Designing a minibinder against an SCP2 sterol-binding domain-containing protein

Target, an SCP2 sterol-binding domain-containing protein: MADSGTGGIGGASGAEGIAGLDFASVTPEEFAKIVKGLSGKEITEIAQDGELRARILAEVFARMERQFKPDVAGSLKALIRWKITGVEEVVYETEIAEGTCTVREGRSDAEPRVTLIMSDAEFLKLVSGNASPVTMFMMRKVKIAGDVALASGLTRYFDIPKA

Starting binder: SSEDLDEKLKELFYMLKEILEEIDSAKSAYEKIKLLLKLIKKLKKMKKNTKNEEFKEELKENIKYAKEMKKKYKKEYKKEWKDIIKIIKQ

Predicted starting complex, target first:
């Protein structure tokens, strides 16, 4: 029942694959392959189903929290604001401090160290390893406000493959 | 090493930020194309000088896109810009 909103052409494999995905158990390489196999049309169809979009974003951000690498982050202290611009803007914040990473939906009153602005498609590509922050910036697919140095190496703090 | 890659990506990012800002503020097609040729030359030099295969692939993608941007600016302008294009192709 949770998967009802994905009805694209041939969508049984692409869009339904991600809609039914166990985000907690899928390997980084498997996630990268699934996202790489999604067409822009399939991602657009997913994003138009507001309940499905919200669930996938929540699951992907929860996955980011689980994939965090405390040893790589060391003493990093950063509040990262994500603005995902799809059908409507969805805001998430990632707070890294003291070797922990907490992700939450919504905009806090705190001033973020960096704000990243991108579409649903670009977000999925970034967090799955199918695009790098630097190349996305070059291609104008992400807007970055604040600490660009943090943004340039952001994915190294998470278990994300270089696909 | 992954540390080496991270440092190189950071360097690339700062260079891209600087040149892209110059391109955005440039007032003429000639200046934008000139800046893109400068960017492509820098990216190719970085690609030649690195042994890191991931960084080489990153640079290949950036070079490809810089060439697409240059082509876009050429397309947006009229035929009389042929002399500018000729100079820039050096």
């Amino acid at each position: 029942m949770a998967d009802s909103g994905t009805g694209g052409i041939g969508g049984a494999s692409g869009a339904e694959g991600i809609a039914g995905l166990d985000f907690a158990s899928v390997t980084p390489e498997e996630f990268a392959k699934i996202v790489k196999g999604l067409s822009g049309k399939e991602i657009t169809e997913i994003a138009q189903d507001g309940e499905l979009r919200a669930r996938i974003l929540a699951e992907v951000f929860a996955r980011m929290e689980r994939q965090f690498k405390p040893d790589v982050a060391g003493s990093l202290k950063a509040l990262i604001r994500w603005k995902i611009t799809g059908v409507e803007e969805v805001v998430y914040e990632t707070e890294i401090a003291e070797g922990t990473c907490t992700v939450r939906e919504g905009r806090s009153d705190a001033e973020p160290r960096v704000t990243l602005i991108m579409s649903d498609a670009e977000f999925l590509k970034l967090v799955s390893g199918n695009a790098s922050p630097v190349t996305m910036f070059m291609m104008r697919k992400v807007k970055i406000a604040g600490d660009v140095a943090l943004a340039s190496g952001l994915t190294r703090y998470f278990d994300i493959p270089k696909a | 090493s992954s540390e080496d890659l991270d440092e190189k990506l950071k360097e690339l990012f700062y260079m891209l930020k600087e040149i892209l800002e110059e391109i955005d503020s440039a007032k003429s097609a000639y200046e934008k194309i000139k800046l893109l040729l400068k960017l492509i030359k820098k990216l190719k030099k970085m690609k030649k000088n690195t042994k890191n295969e991931e960084f080489k692939e990153e640079l290949k993608e950036n070079i490809k896109y810089a060439k697409e941007m240059k082509k876009k600016y050429k397309k947006e302008y009229k035929k009389e810009w042929k002399d500018i294009i000729k100079i820039i192709k050096q």

All structures here are computed rather than measured, so every effect on binding is a prediction.

The first variant is p.Phe13Leu. In the binder's first helix, Phe13 packs against the target's Val134, Phe137, Ile144, Val148 and Ser152. The variant ranks far higher than the starting design and becomes the incumbent. Leucine reaches the same five residues, so the contacts alone don't explain the gain. A smaller, more flexible side chain may fit this largely hydrophobic patch more easily.

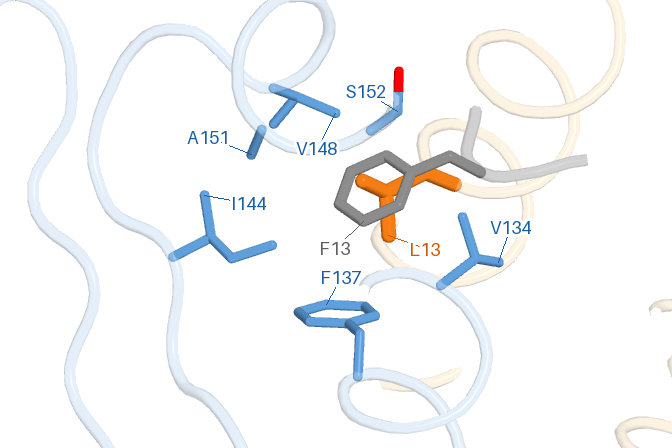
The p.Phe13Leu substitution among target Val134, Phe137, Ile144, Val148 and Ser152, with the old side chain gray, the new one orange and target residues blue. Here and below, any dashes link polar atoms that lie close in one sampled model; only those that persist from model to model count as bonds in the text.

Next come p.Leu9Lys, p.Asp24Asn and p.Glu58Gln. Leu9 rests on the target's Val134, Asp24 forms a salt bridge with its Arg140, and Glu58, in the third helix, hydrogen-bonds to its Ser132 and Thr135. Predicted binding weakens sharply. Gln58 keeps hydrogen bonds to both partners, but Lys9 only grazes the target, the salt bridge disappears, and the binder's Leu16 and Leu20 leave target Phe137. Several losses probably add up.

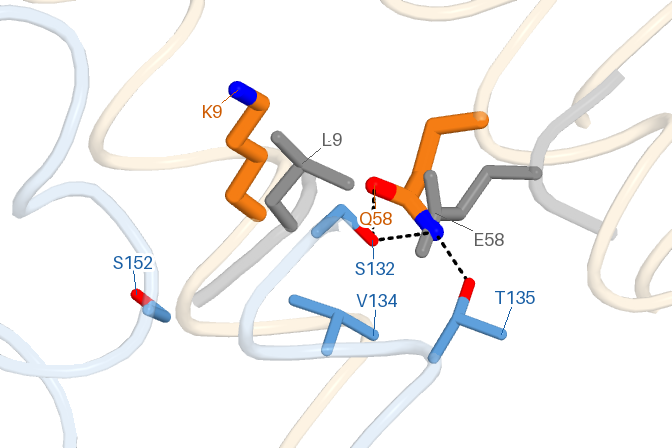
The p.Glu58Gln and p.Leu9Lys substitutions near target Ser132, Val134, Thr135 and Ser152.

Another variant combines p.Lys10Val, p.Glu58Asp and p.Ala66Trp. Lys10 lies against target Ala149, Glu58 supplies the hydrogen bonds just described, and Ala66 brushes target Met138. It ranks far lower, with no reliable binding pose. Aspartate may be too short to reach its partners, or tryptophan too bulky, but the causes can't be separated.

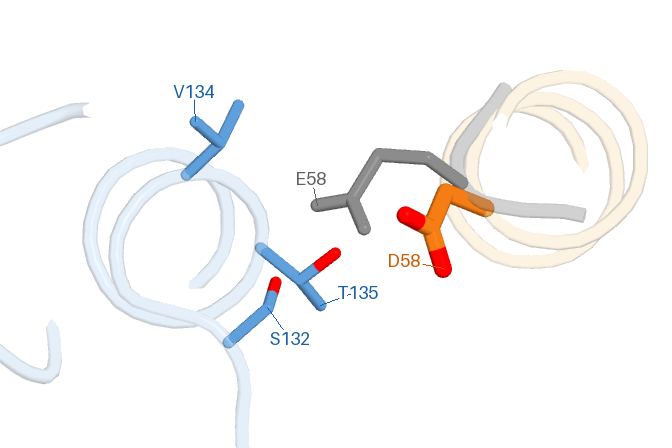
The p.Glu58Asp substitution laid onto the incumbent's pose, beside target Ser132, Val134 and Thr135.

With p.Leu9Tyr, p.Leu13Ile and p.Leu20Thr, three first-helix leucines change. Leu9 touches target Val134, Leu13 fills the hydrophobic patch, and Leu20 meets target Phe137, Met138 and Arg140. The result is predicted to bind much worse. Tyr9 retains Val134, but Ile13 misses Ile144 and the shorter Thr20 hardly reaches the target. Thinner hydrophobic packing is a likely cause.

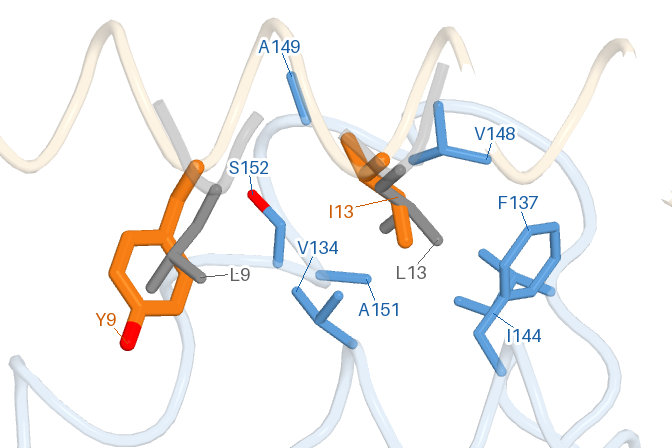
The p.Leu13Ile and p.Leu9Tyr substitutions with target Val134, Phe137, Ile144, Val148 and Ser152.

The substitutions p.Tyr14Phe, p.Ile23Trp and p.Ala66Thr follow. Tyr14 packs on target Val148, while Ile23 and Ala66 skim target Arg140 and Met138, respectively. This variant ranks far below the incumbent. The new residues make much the same contacts, and although the binder's Leu13 loses target Ile144, that hardly explains so large a drop.

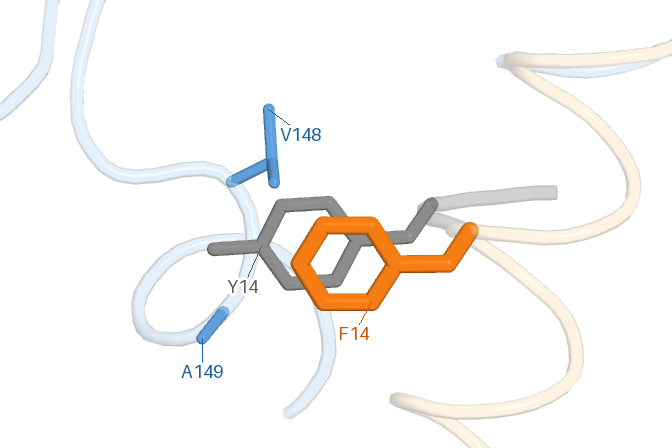
The p.Tyr14Phe substitution beside target Val148 and Ala149.

On its own, p.Leu12Ala shortens a side chain that packs against target Val134. The change is predicted to weaken binding greatly. Alanine scarcely reaches that valine, and a new contact there from the binder's Glu58 doesn't compensate. Leu12 probably shields this hydrophobic spot from water, and may also support the binder's fold.

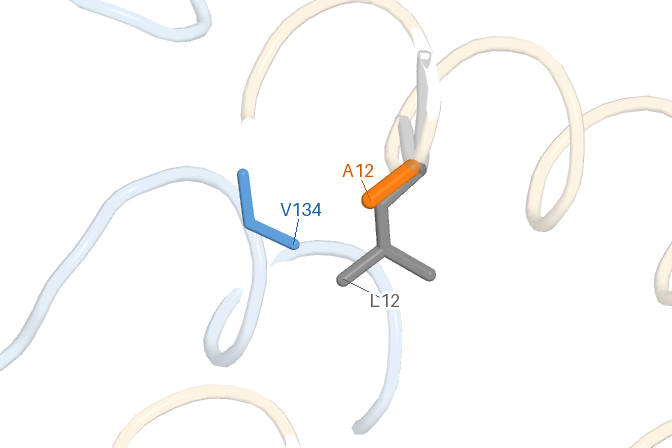
The p.Leu12Ala substitution next to target Val134.

The next pair is p.Asp6Leu and p.Tyr65His. Asp6 forms a salt bridge with target Arg156, and Tyr65 lies across target Met138 and Met139. The ranking is about the same, so the incumbent stays. Leu6 packs on target Gly153 and Arg156, the binder's Glu54 takes over the salt bridge, and His65 keeps only Met139. Gains and losses may cancel.

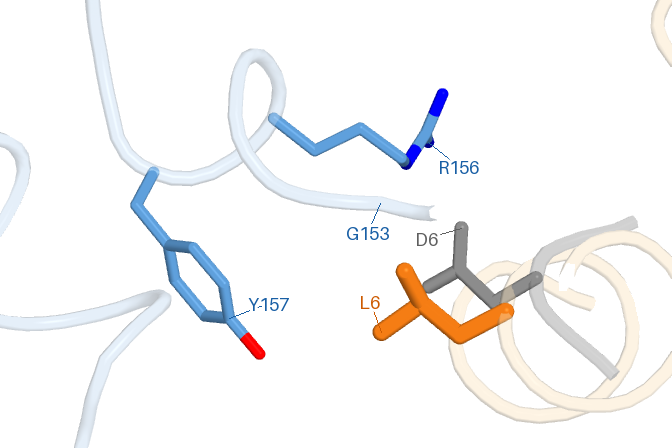
The p.Asp6Leu substitution near target Gly153, Arg156 and Tyr157.

Then p.Leu16Ile is paired with p.Glu68Lys. Leu16 sits on target Phe137 and Met138, whereas Glu68 has no lasting target contact. Predicted binding is essentially unchanged, and neither substitution is kept. Ile16 holds both partners and Lys68 stays off the interface, suggesting that position 16 accepts either hydrophobic shape.

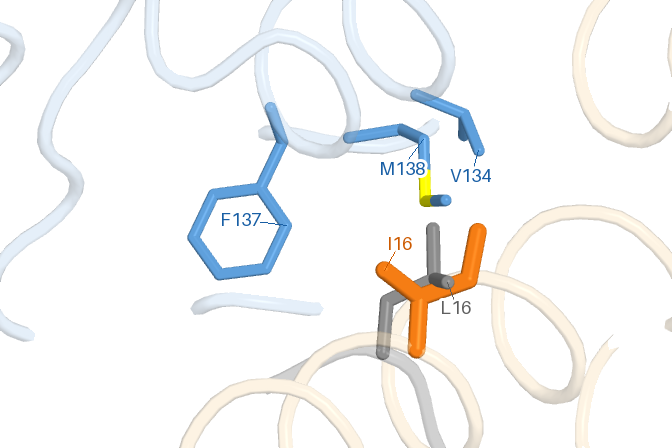
The p.Leu16Ile substitution with target Val134, Phe137 and Met138.

Two charges are removed by p.Lys17Asn and p.Glu54Gln. Lys17 packs along target Phe137 and Val148, and Glu54 forms a salt bridge with target Lys162. The variant ranks lower. Asn17 reaches only Phe137, and neutral Gln54 all but loses Lys162. Either lysine's long hydrocarbon stem or the charge pair could be what is missed.

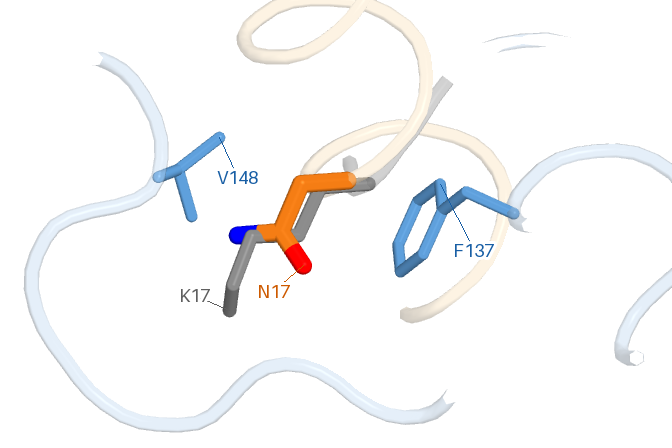
The p.Lys17Asn substitution beside target Phe137 and Val148.

A further variant carries p.Leu12Val, p.Leu13Glu and p.Tyr65Met. Leu12 covers target Val134, Leu13 occupies the adjoining patch, and Tyr65 touches the two target methionines. It is predicted to bind far worse, and no trustworthy pose emerges. Burying glutamate's charge among hydrophobic residues is the likeliest problem, though shortening residue 12 may contribute.

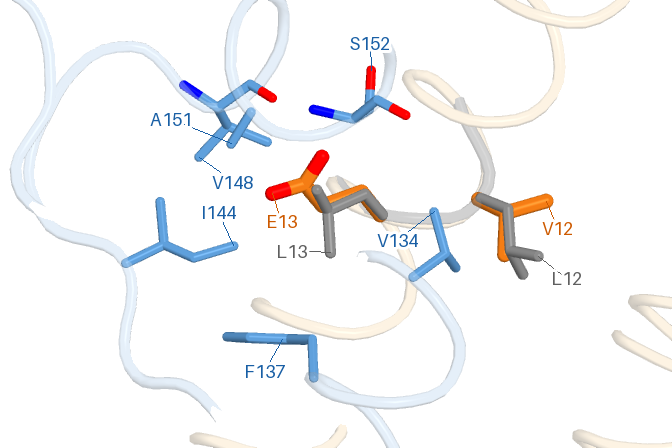
The p.Leu13Glu and p.Leu12Val substitutions laid onto the incumbent's pose, among target Val134, Phe137, Ile144 and Val148.

Next are p.Leu39Arg and p.Glu58His. From the second helix, Leu39 packs on target Met138, while Glu58 bonds to target Ser132 and Thr135. The pair ranks much lower, and the model cannot place the binder with confidence. Arginine brings charge to a hydrophobic contact, and histidine is unlikely to reproduce glutamate's hydrogen bonds, so either could be responsible.

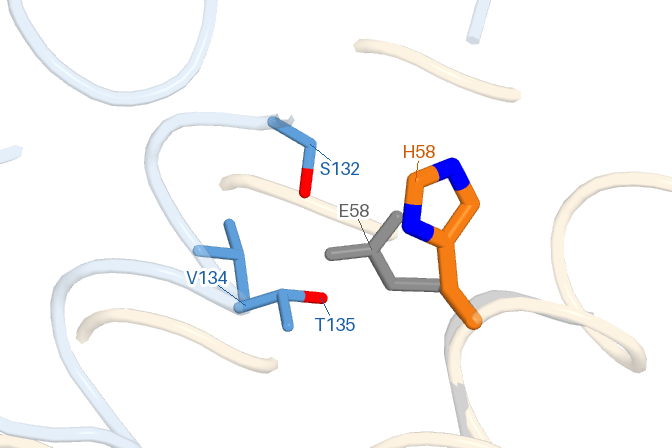
The p.Glu58His substitution near target Ser132, Val134 and Thr135.

Now p.Asp6Leu and p.Tyr65His return alongside p.Lys10Ala. The old residues touch target Arg156 (Asp6), Met138 and Met139 (Tyr65), and Ala149 (Lys10). The trio is predicted to strengthen binding and becomes the incumbent. Ala10 keeps Ala149 and gains a backbone hydrogen bond to target Ser152, while the binder's Leu5 and Leu9 pick up Arg156 and Ser152, respectively. Since the other two substitutions were neutral together, p.Lys10Ala makes the difference in this background, probably by letting the helix settle closer.

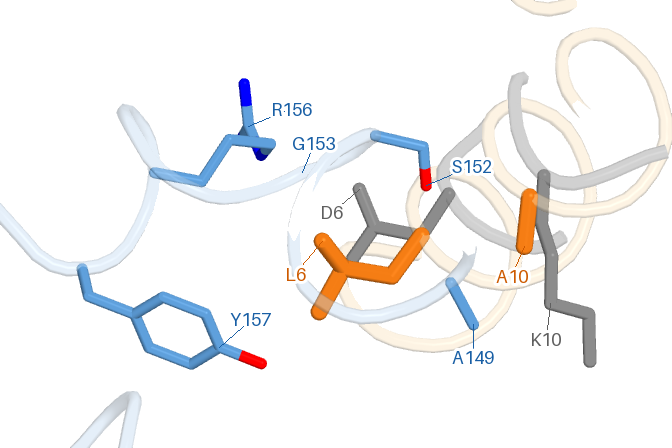
The p.Asp6Leu and p.Lys10Ala substitutions with target Ala149, Ser152, Gly153, Arg156 and Tyr157.

In the third helix, p.Asn62His joins p.His65Thr. Asn62 hydrogen-bonds to target Thr135 and packs on Met138, and His65 touches target Met139. The ranking falls a long way. His62 keeps its predecessor's contacts and adds target Val134, and Thr65 meets both methionines. However, the first helix loses target Gly153 and its new contacts with Ser152, suggesting that the binder shifts unfavorably.

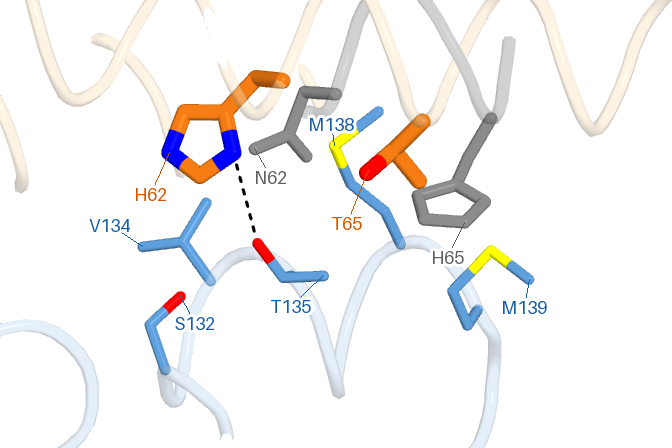
The p.Asn62His and p.His65Thr substitutions near target Val134, Thr135, Met138 and Met139.

The following variant combines p.Ser2Glu with p.Leu16Ile. Ser2 only just reaches target Arg156, and Leu16 rests on target Phe137 and Met138. It is predicted to bind better and takes over as the incumbent. Glu2 forms a salt bridge with Arg156 and packs on target Val72, while Ile16 keeps leucine's partners. The added charge pair is the plausible reason, though p.Ser2Glu is never tested alone.

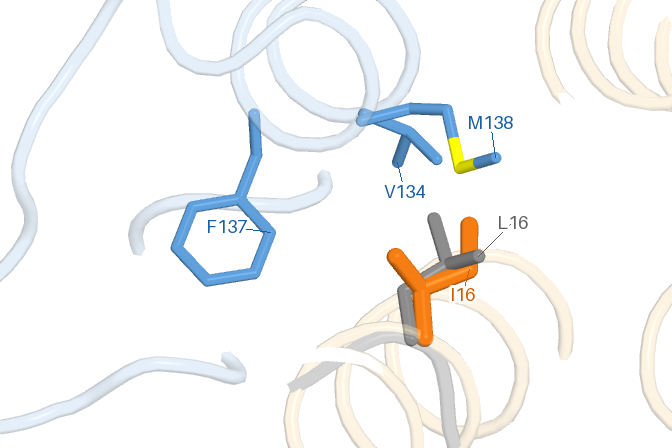
The p.Leu16Ile substitution beside target Val134, Phe137 and Met138.

Then come p.Leu6Ala, p.Leu9Glu and p.Asn62Gln. Leu6 packs on target Gly153, Arg156 and Tyr157, Leu9 on target Ser152, and Asn62 contacts target Thr135 and Met138. Together they are predicted to weaken binding severely. Ala6 and Glu9 make only glancing contact, and Gln62 keeps its hydrogen bond but trades Met138 for Val134. Both salt bridges to Arg156 and the backbone bond to Ser152 vanish, as though this end of the helix has loosened.

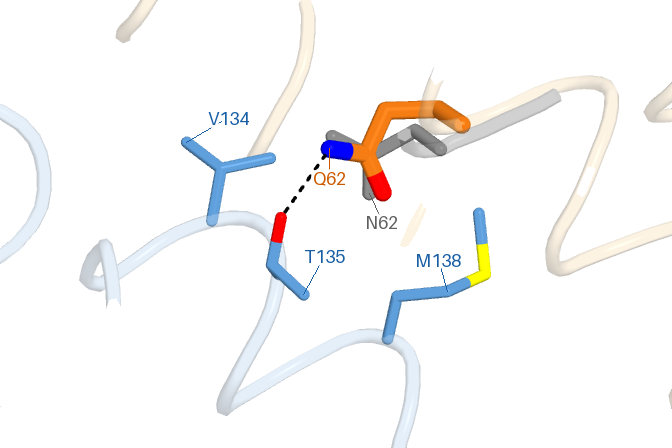
The p.Asn62Gln substitution with target Val134, Thr135 and Met138.

With p.Tyr14Lys and p.Lys71Asn, the binder gives up a ring lying on target Val148 and Ala149 and a lysine with no steady target contact. The variant ranks about level, and the incumbent remains. Neither new residue consistently touches the target, so the tyrosine's packing seems to contribute little.

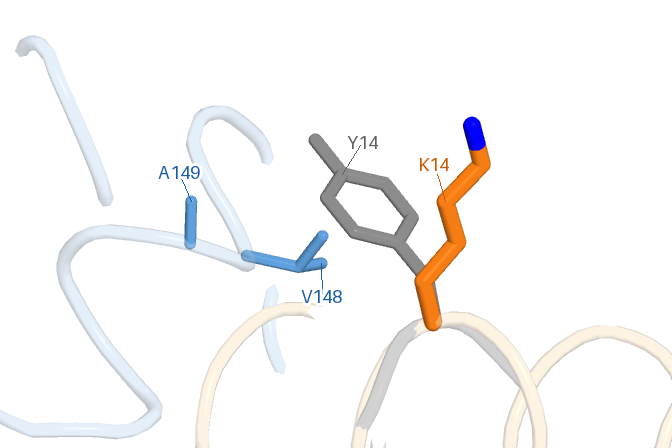
The p.Tyr14Lys substitution near target Val148 and Ala149.

Another pair is p.Glu2Ala and p.Asn62His. Glu2 contacts target Val72 and Arg156, and Asn62 meets target Thr135 and Met138. This variant ranks far lower. Ala2 lets go of the target, and although His62 again adds Val134, the binder's Glu58 loses its bonds to target Ser132 and the Thr135 backbone. The missing salt bridge may matter, and so may crowding, since every variant enlarging residue 62 fares badly, always with other changes present.

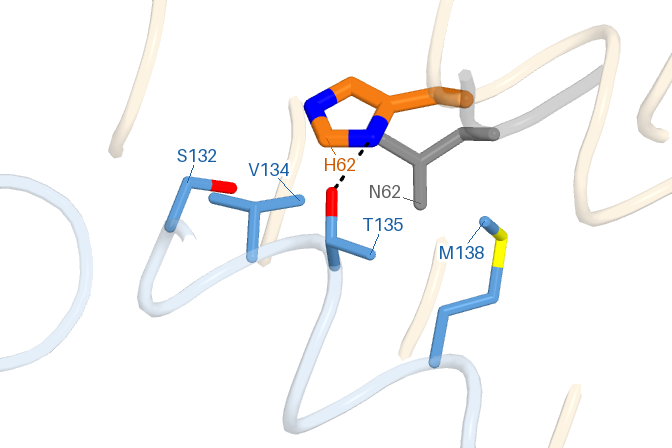
The p.Asn62His substitution beside target Ser132, Val134, Thr135 and Met138.

The best design overall carries p.Ser2Glu, p.Asp6Leu, p.Lys10Ala, p.Phe13Leu, p.Leu16Ile and p.Tyr65His. It ranks far higher than the start and has a confidently modeled interface.

Final binder: SEEDLLEKLAELLYMIKEILEEIDSAKSAYEKIKLLLKLIKKLKKMKKNTKNEEFKEELKENIKHAKEMKKKYKKEYKKEWKDIIKIIKQ

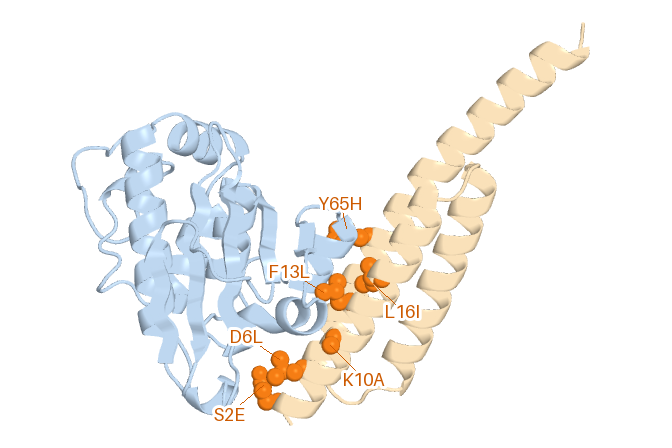
The whole final complex, with the target pale blue, the binder pale orange and side chains that differ from the start as orange spheres.

The predictions favor a binder whose first helix covers the target's hydrophobic patch around Val134, Phe137, Met138, Ile144 and Val148. The clearest preferences are leucine over phenylalanine at binder position 13 and leucine over alanine at 12. The best design surrounds these with leucines at 6, 9, 20 and 39, isoleucine or leucine at 16, and long-stemmed lysine at 17. A small alanine suits position 10, facing target Ala149 and Ser152, while position 14 appears more forgiving.

Around that patch, the predictions favor acidic binder residues at 2, 24 and 54 to meet the target's Arg156, Arg140 and Lys162, with Glu58 and Asn62 hydrogen-bonding at its Ser132 and Thr135. They disfavor charge at binder positions 9, 13 and 39, shortened packing residues, any replacement tried for Glu58, and extra bulk at 62. Most of those warnings come from combined substitutions, so they are less certain than the preferences at 12 and 13.